# Editing a nanobody against a putative pterin-4-alpha-carbinolamine dehydratase

The target is a putative pterin-4-alpha-carbinolamine dehydratase from Oculatellaceae.

Target sequence: MATGARGAIALPVLLSSDEIARQMQDLSDWALAGQEISCTYSFGNFVEAIAFVNRLVEPAEAAAHHPDLTIAYNRVTLRLTTHDAGGLTNLDFRVAQAARAATNPGGSPLTCAAME

Starting nanobody, numbered sequentially along the chain: EVQLVESGGGQVETGGSLRLSCQASGSTFSRYNFAWFRQRPGKEREFVATIFASDGYTTYGSSVKGRFTISRDNAKSTVYLQMNSLKPEDTAVYYCYAFRGKDYSWGQGTQVTVSS

The two are predicted to dock like this:
């Protein structure tokens, strides 16, 4: 198959405004600001927040693409952009989707907390 | 709502292979991203592999990369996990996970047991 590439990623391609809008429909609780998407998840305590951060390691490493993380006690803020491309690419949205899955494996994924 | 049923688990010796299937029903299969998670004895569910609907991109956890392959067949509404070079550490209940936007579903799991 001509499309069989699997480990070798060409340079990330900036998404068009239309594609960003479509991808944001699947992340409607995430914030889009300029060329960055972000989300804050709130956990029951610091231990749970750190456990979430540890669960992000595998999917982020697997994508070779990592969010900027801020941990404030029981809240974890993820910010995603593709610095090398100068904006949003599919990598940002893949990691965002993986992060949501990592919030509560086996149960209901969390929704991003309201600002502040 | 999408409903997921995993099959194909069983017992296999170290070094063996198994192919897991995840049959989806109740909703449009082709719009969903799918992942496999596993739960090893005494551990929480952990990421194994993801396949994205938008571009078919796949990601793998570090412990399975090179040994496991996730794939999908939209015509059969089925997701597969081909597991090669199995190790005792791969013993777990394997769960299929479908996700798109706020919609998600977990399968009930299929047991894989890898004997020494």
């Amino acid at each position: 198959m001509a499309t069989g590439a699997r480990g070798a990623i060409a340079l990330p391609v900036l998404l068009s405004s239309d594609e960003i809008a479509r991808q944001m429909q699947d992340l409607s609780d995430w914030a889009l600001a300029g060329q960055e998407i972000s989300c804050t998840y709130s956990f029951g305590n610091f231990v749970e927040a750190i456990a979430f951060v540890n669960r992000l390691v595998e999917p982020a490493e697997a994508a070779a693409h990592h969010p900027d993380l801020t941990i404030a006690y029981n809240r974890v803020t993820l910010r995603l952009t593709t610095h090398d491309a100068g904006g949003l690419t599919n990598l940002d949205f893949r990691v965002a989707q993986a992060a949501r899955a990592a919030t509560n494996p086996g149960g209901s994924p969390l929704t991003c907390a309201a600002m502040e | 709502e999408v409903q997921l049923v995993e099959s194909g688990g069983g017992q296999v010796e170290t070094g063996g292979s198994l192919r897991l299937s995840c049959q989806a029903s109740g909703s449009t299969f082709s719009r969903y991203n799918f992942a496999w998670f596993r739960q090893r004895p005494g551990k929480e569910r952990e990421f194994v592999a993801t396949i994205f609907a938008s571009d078919g991109y796949t990601t793998y956890g570090s412990s399975v990369k090179g040994r496991f392959t996730i794939s999908r067949d939209n015509a059969k509404s089925t997701v597969y996990l081909q597991m090669n070079s199995l190790k005792p550490e791969d013993t777990a209940v394997y769960y299929c996970y479908a996700f798109r936007g706020k919609d998600y579903s977990w399968g009930q799991g299929t047991q894989v047991t890898v004997s020494s």

All structures, and all verdicts on whether an edit strengthens, weakens or preserves binding, are computed rather than measured.

## 1. Arg100 to Thr

Against the starting parent sequence, the binder's Arg100 to Thr variant loses heavily on predicted affinity. This CDR3 arginine forms a salt bridge with Asp26 on a target helix. Short, uncharged threonine finds no lasting partner, which probably accounts for the drop.

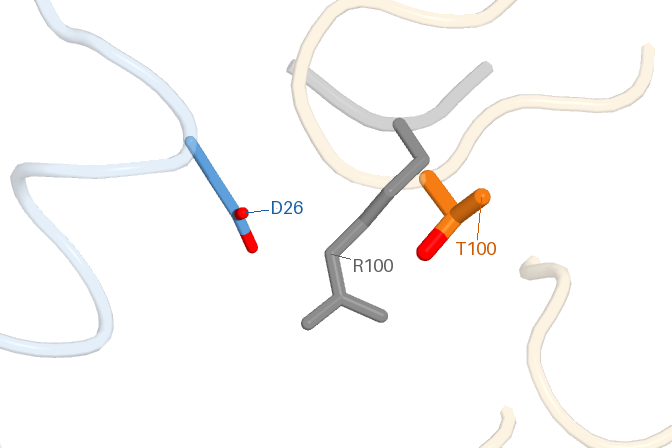
Arg100 to Thr near target Asp26, with the old side chain gray, the new one orange and target residues blue. Throughout, dashed lines are the polar contacts of just the one model drawn; a bond that most other predictions lack is treated as absent in the text.

## 2. Phe99 to Thr

Phe99 to Thr, in CDR3, is predicted to be strongly unfavorable for binding. The ring rests against target Gln97, whereas threonine hydrogen-bonds to target Arg100. The binder's Gly101 gains a backbone hydrogen bond to target Asp26, while its Arg100 loses that partner. The new polar contacts apparently cannot replace a large hydrophobic side chain.

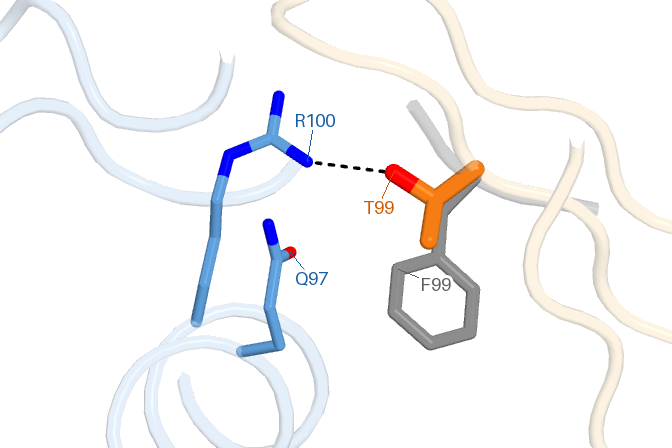
Phe99 to Thr, with target Gln97 and Arg100.

## 3. Phe99 to Leu

In the Phe99 to Leu variant, modelled recognition of the target is better, and this candidate becomes the parent sequence. Leucine lies against target Arg100 instead of Gln97, and the binder's Tyr104 and Trp106 gain contact with target Gly107. Tyr104 loses its hydrogen bond to target Ser108.

The salt bridge to target Asp26 disappears here too, so its loss alone cannot explain the threonine result. A flexible hydrophobic side chain may simply seat CDR3 better.

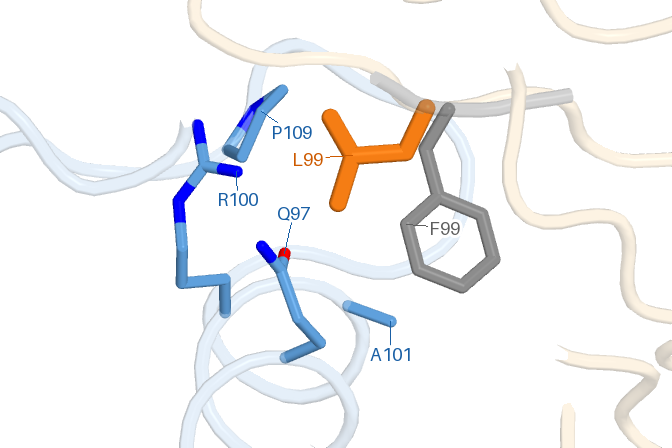
Phe99 to Leu, with target Gln97, Arg100, Ala101 and Pro109.

## 4. Phe52 to Glu

Against the parent sequence, the Phe52 to Glu variant loses badly on computed affinity. In CDR2, glutamate keeps the ring's contact with target Arg94 and adds a salt bridge to it. Binder Tyr104 regains its bond to target Ser108, but binder Asp55 and Thr59 lose target Asn90 and Ala63, respectively. Complementary charge seems a poor substitute for an aromatic face here.

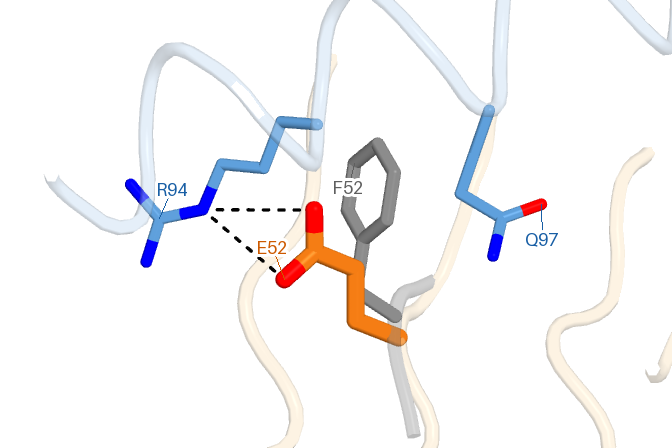
Phe52 to Glu, with target Arg94 and Gln97.

## 5. Lys102 to Phe

Lys102 to Phe is predicted to be highly unfavorable for binding. The CDR3 lysine only grazes target Ser28 and Arg100. Phenylalanine meets target Asp29, while binder Thr59 loses target Ala63. Setting a nonpolar ring beside a carboxylate may be the cost.

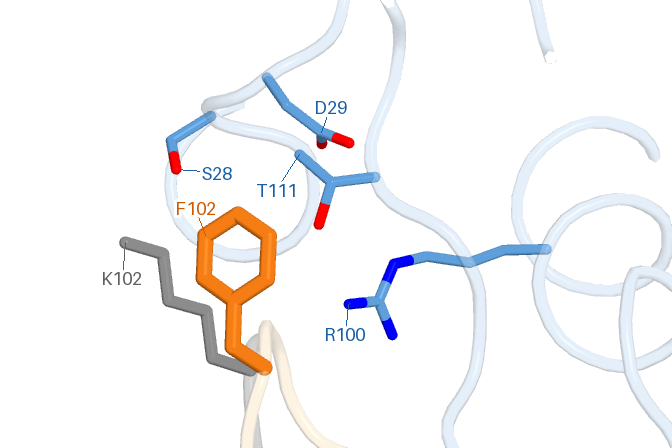
Lys102 to Phe, with target Ser28, Asp29, Arg100 and Thr111.

## 6. Ser54 to Lys

In the Ser54 to Lys variant, predicted recognition is much poorer. The CDR2 serine just brushes target Gln23 and Asn90. Lysine reaches target Glu19 and Arg22, bringing its positive charge near the arginine's. Repulsion plausibly contributes, as may the loss of binder Asp55's bond to target Asn90 and binder Thr59's contact with target Ala63.

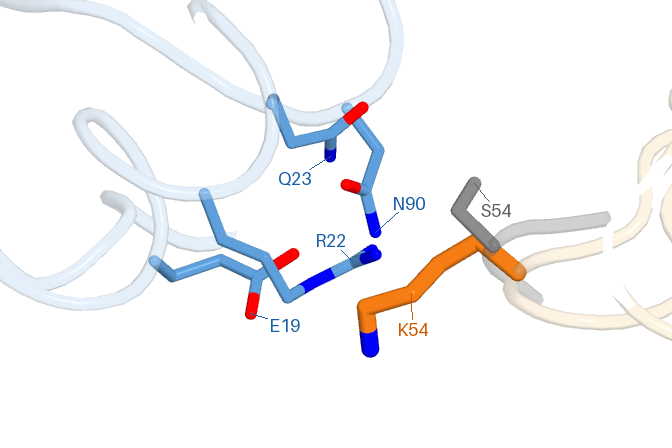
Ser54 to Lys, with target Glu19, Arg22, Gln23 and Asn90.

## 7. Asp55 to Gly

The Asp55 to Gly variant falls far behind the parent sequence on predicted affinity. This CDR2 aspartate forms a salt bridge with target Arg94 and a hydrogen bond with target Asn90. Glycine has no side chain for either, and the candidate cannot be placed reliably on the target.

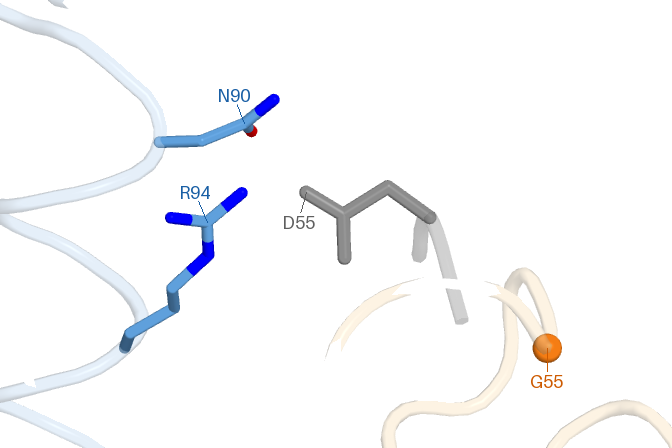
Asp55 to Gly, laid onto the parent sequence's pose, with target Asn90 and Arg94.

## 8. Asp55 to Ser

Asp55 to Ser is computed to be very unfavorable for binding. Serine offers a hydroxyl but no charge, and the binding pose is again uncertain. Together, the two edits suggest that this position needs its carboxylate opposite target Arg94.

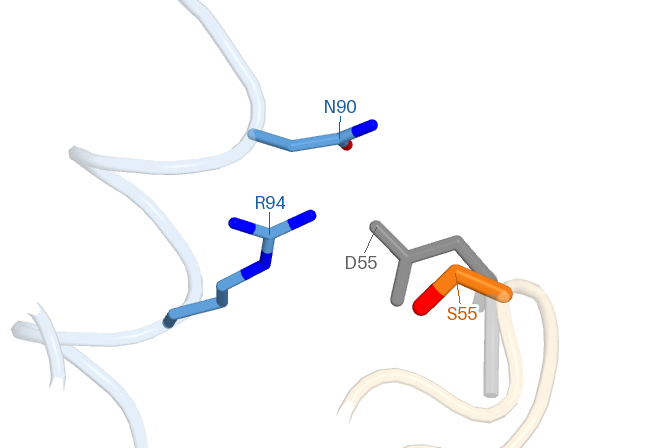
Asp55 to Ser, laid onto the parent sequence's pose, with target Asn90 and Arg94.

## 9. Phe52 to Thr

In the Phe52 to Thr variant, modelled recognition is far poorer. No dependable pose emerges, so the new contacts are unknown. Threonine is presumably too small to cover target Arg94 as the ring does.

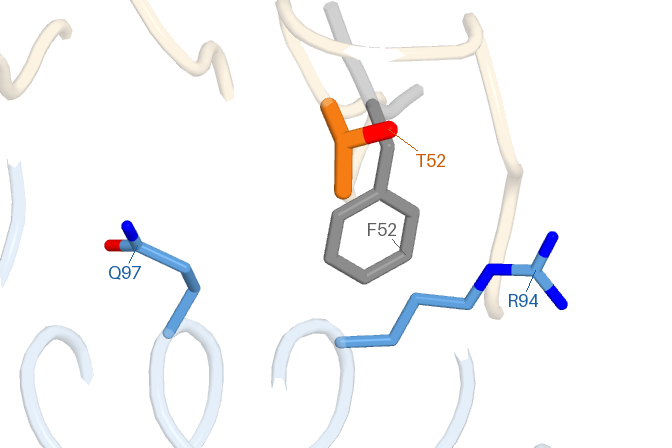
Phe52 to Thr, with target Arg94 and Gln97.

## 10. Asn33 to Tyr

The Asn33 to Tyr variant wins on predicted affinity and becomes the parent sequence, keeping Leu99. In CDR1, asparagine scarcely reaches target Gln97. Tyrosine spans Gln97, Ala98 and Ala101 on that helix, and binder Phe52 now meets Gln97 too. The small alanines likely leave a shallow hydrophobic patch for the ring to cover. Binder Asp55 loses its bond to target Asn90, which therefore looks dispensable.

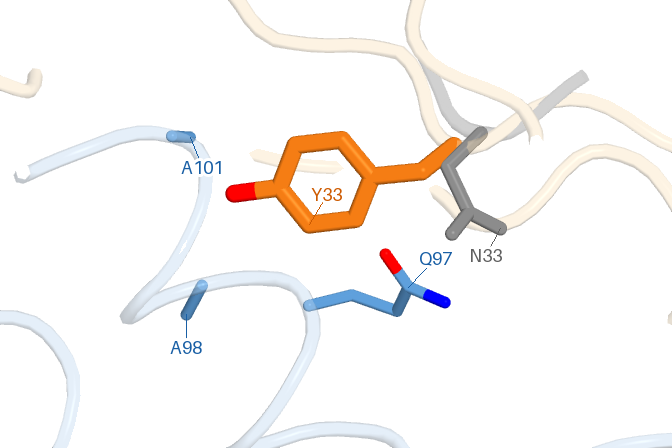
Asn33 to Tyr, with target Gln97, Ala98 and Ala101.

## 11. Thr59 to Ile

Thr59 to Ile is about neutral for predicted binding, so the parent sequence stays. The CDR2 threonine sits against Ala62 and Ala63 on another target helix. Isoleucine keeps both and adds target Pro59, while binder Phe52 loses target Gln97. The extra nonpolar contact brings no net gain.

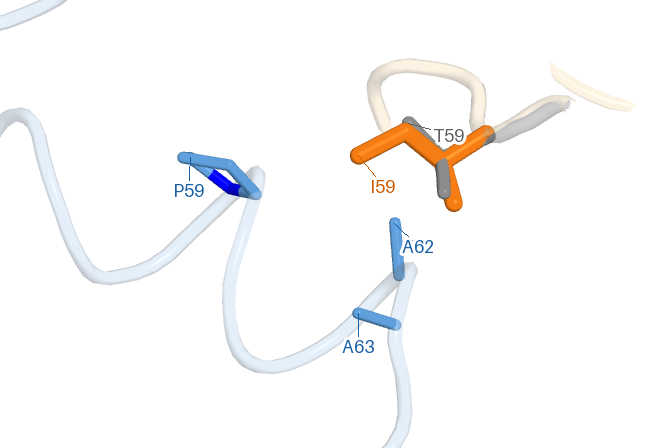
Thr59 to Ile, with target Pro59, Ala62 and Ala63.

## 12. Arg31 to Lys

In the Arg31 to Lys variant, computed recognition is essentially intact, and the edit is not kept. Neither side chain at this CDR1 position holds a persistent contact with the target, consistent with an indifferent swap between positive residues.

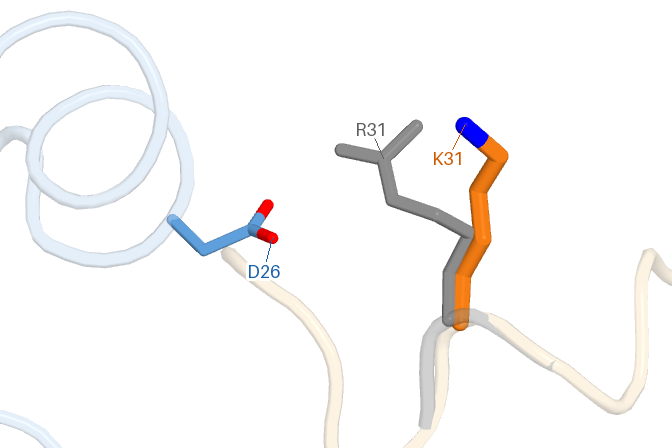
Arg31 to Lys, with target Asp26.

## 13. Thr59 to Val

Against the parent sequence, the Thr59 to Val variant loses on predicted affinity. Valine keeps target Ala62 and Ala63, while binder Phe52 loses target Gln97, as it does with isoleucine. Perhaps removing the hydroxyl carries a cost that only isoleucine's reach to target Pro59 repays, but the contacts do not settle this.

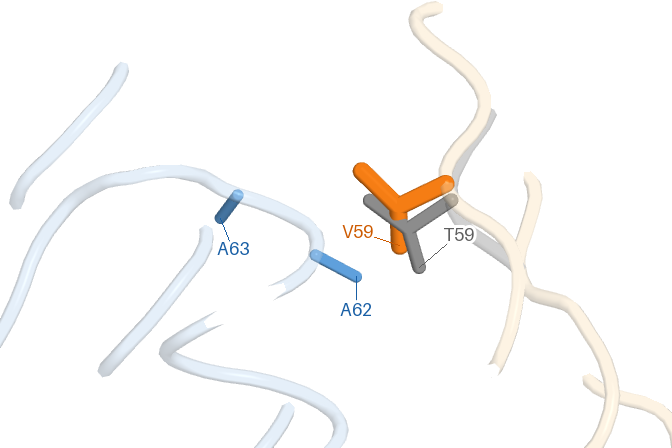
Thr59 to Val, with target Ala62 and Ala63.

## 14. Tyr57 to Phe

Tyr57 to Phe is predicted to be roughly neutral for binding and is not carried forward. Either ring at this CDR2 position lies against target Arg94, so the hydroxyl seems to add little. Binder Phe52 again loses target Gln97, without an evident penalty.

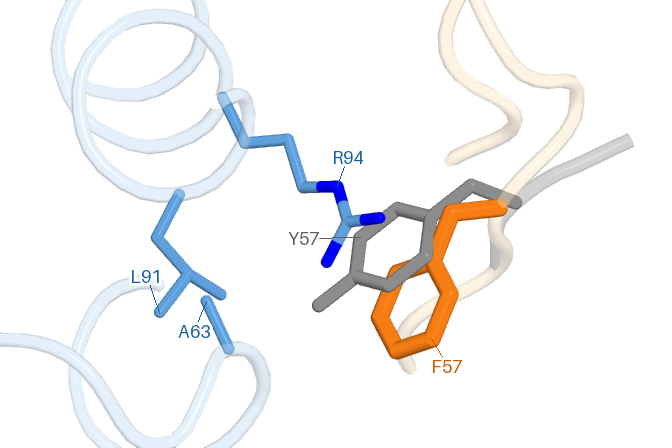
Tyr57 to Phe, with target Ala63, Leu91 and Arg94.

## 15. Phe52 to Leu

In the Phe52 to Leu variant, predicted recognition is much poorer. Leucine retains target Arg94 but not Gln97, a loss tolerated in other candidates. With glutamate and threonine also faring badly, the likelier need is a flat aromatic ring against the arginine, beyond hydrophobicity alone.

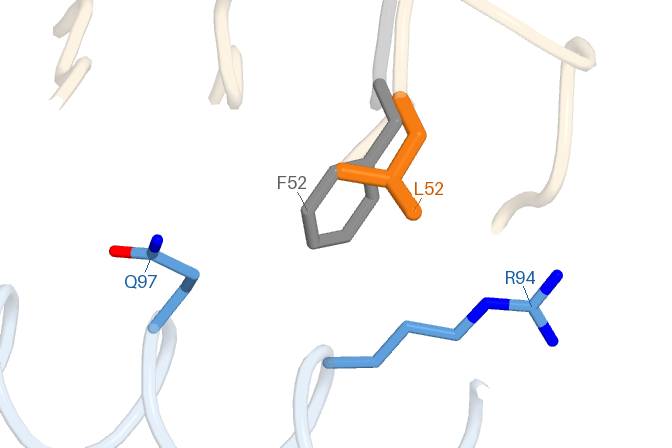
Phe52 to Leu, with target Arg94 and Gln97.

## 16. Leu99 to Gly

Against the parent sequence, the Leu99 to Gly variant loses on modelled affinity. Leucine's packing against target Arg100 dwindles to a glancing touch, and binder Tyr33 loses target Ala101. A new backbone hydrogen bond between binder Gly101 and target Asp26 does not compensate. As with threonine, too little hydrophobic bulk is the probable cause.

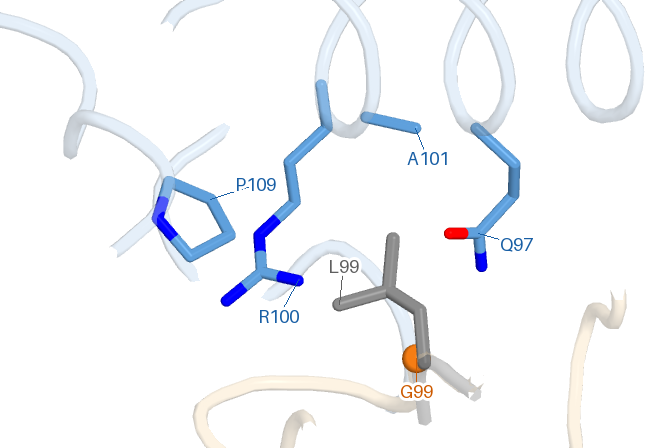
Leu99 to Gly, with target Gln97, Arg100, Ala101 and Pro109.

## What the predictions favor

The best design is candidate 10, carrying Phe99 to Leu and Asn33 to Tyr. Its interface is modelled with confidence, and its predicted binding is far better than the starting nanobody's.

Final sequence: EVQLVESGGGQVETGGSLRLSCQASGSTFSRYYFAWFRQRPGKEREFVATIFASDGYTTYGSSVKGRFTISRDNAKSTVYLQMNSLKPEDTAVYYCYALRGKDYSWGQGTQVTVSS

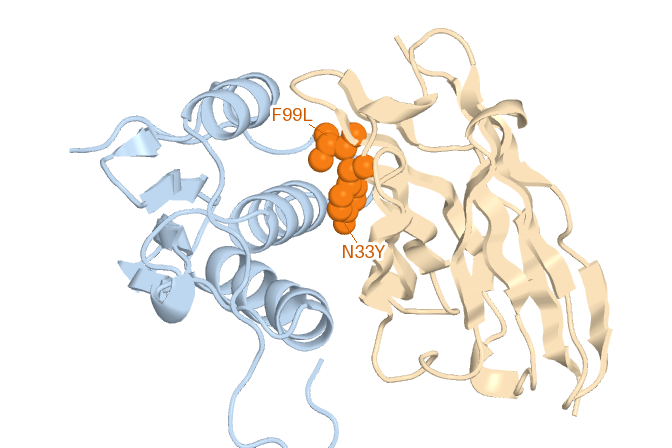
The final complex, with the target pale blue, the binder pale orange and side chains that differ from the start as orange spheres.

The predictions favor covering the target helix from Arg94 to Ala101. Around target Arg94, the binder needs aromatic Phe52 and acidic Asp55, with either Tyr or Phe at 57. Further along, Tyr33 suits the alanine patch and Leu99 suits target Arg100. Binder position 59 accepts Thr or Ile opposite target Ala62 and Ala63.

Unedited binder residues complete the modelled interface, though their importance is untested. Glu44 pairs with target Arg55, Phe47 and Ser62 engage target Glu58, and Arg45, Tyr104 and Trp106 meet the target loop from Pro105 to Pro109.

The predictions disfavor replacing the ring at binder position 52, neutralizing 55, shrinking 99 to Thr or Gly, and introducing Lys54, Val59 or Phe102. Binder Arg100 is also best kept: threonine is costly in the starting design, although the arginine's salt bridge is absent from the final one.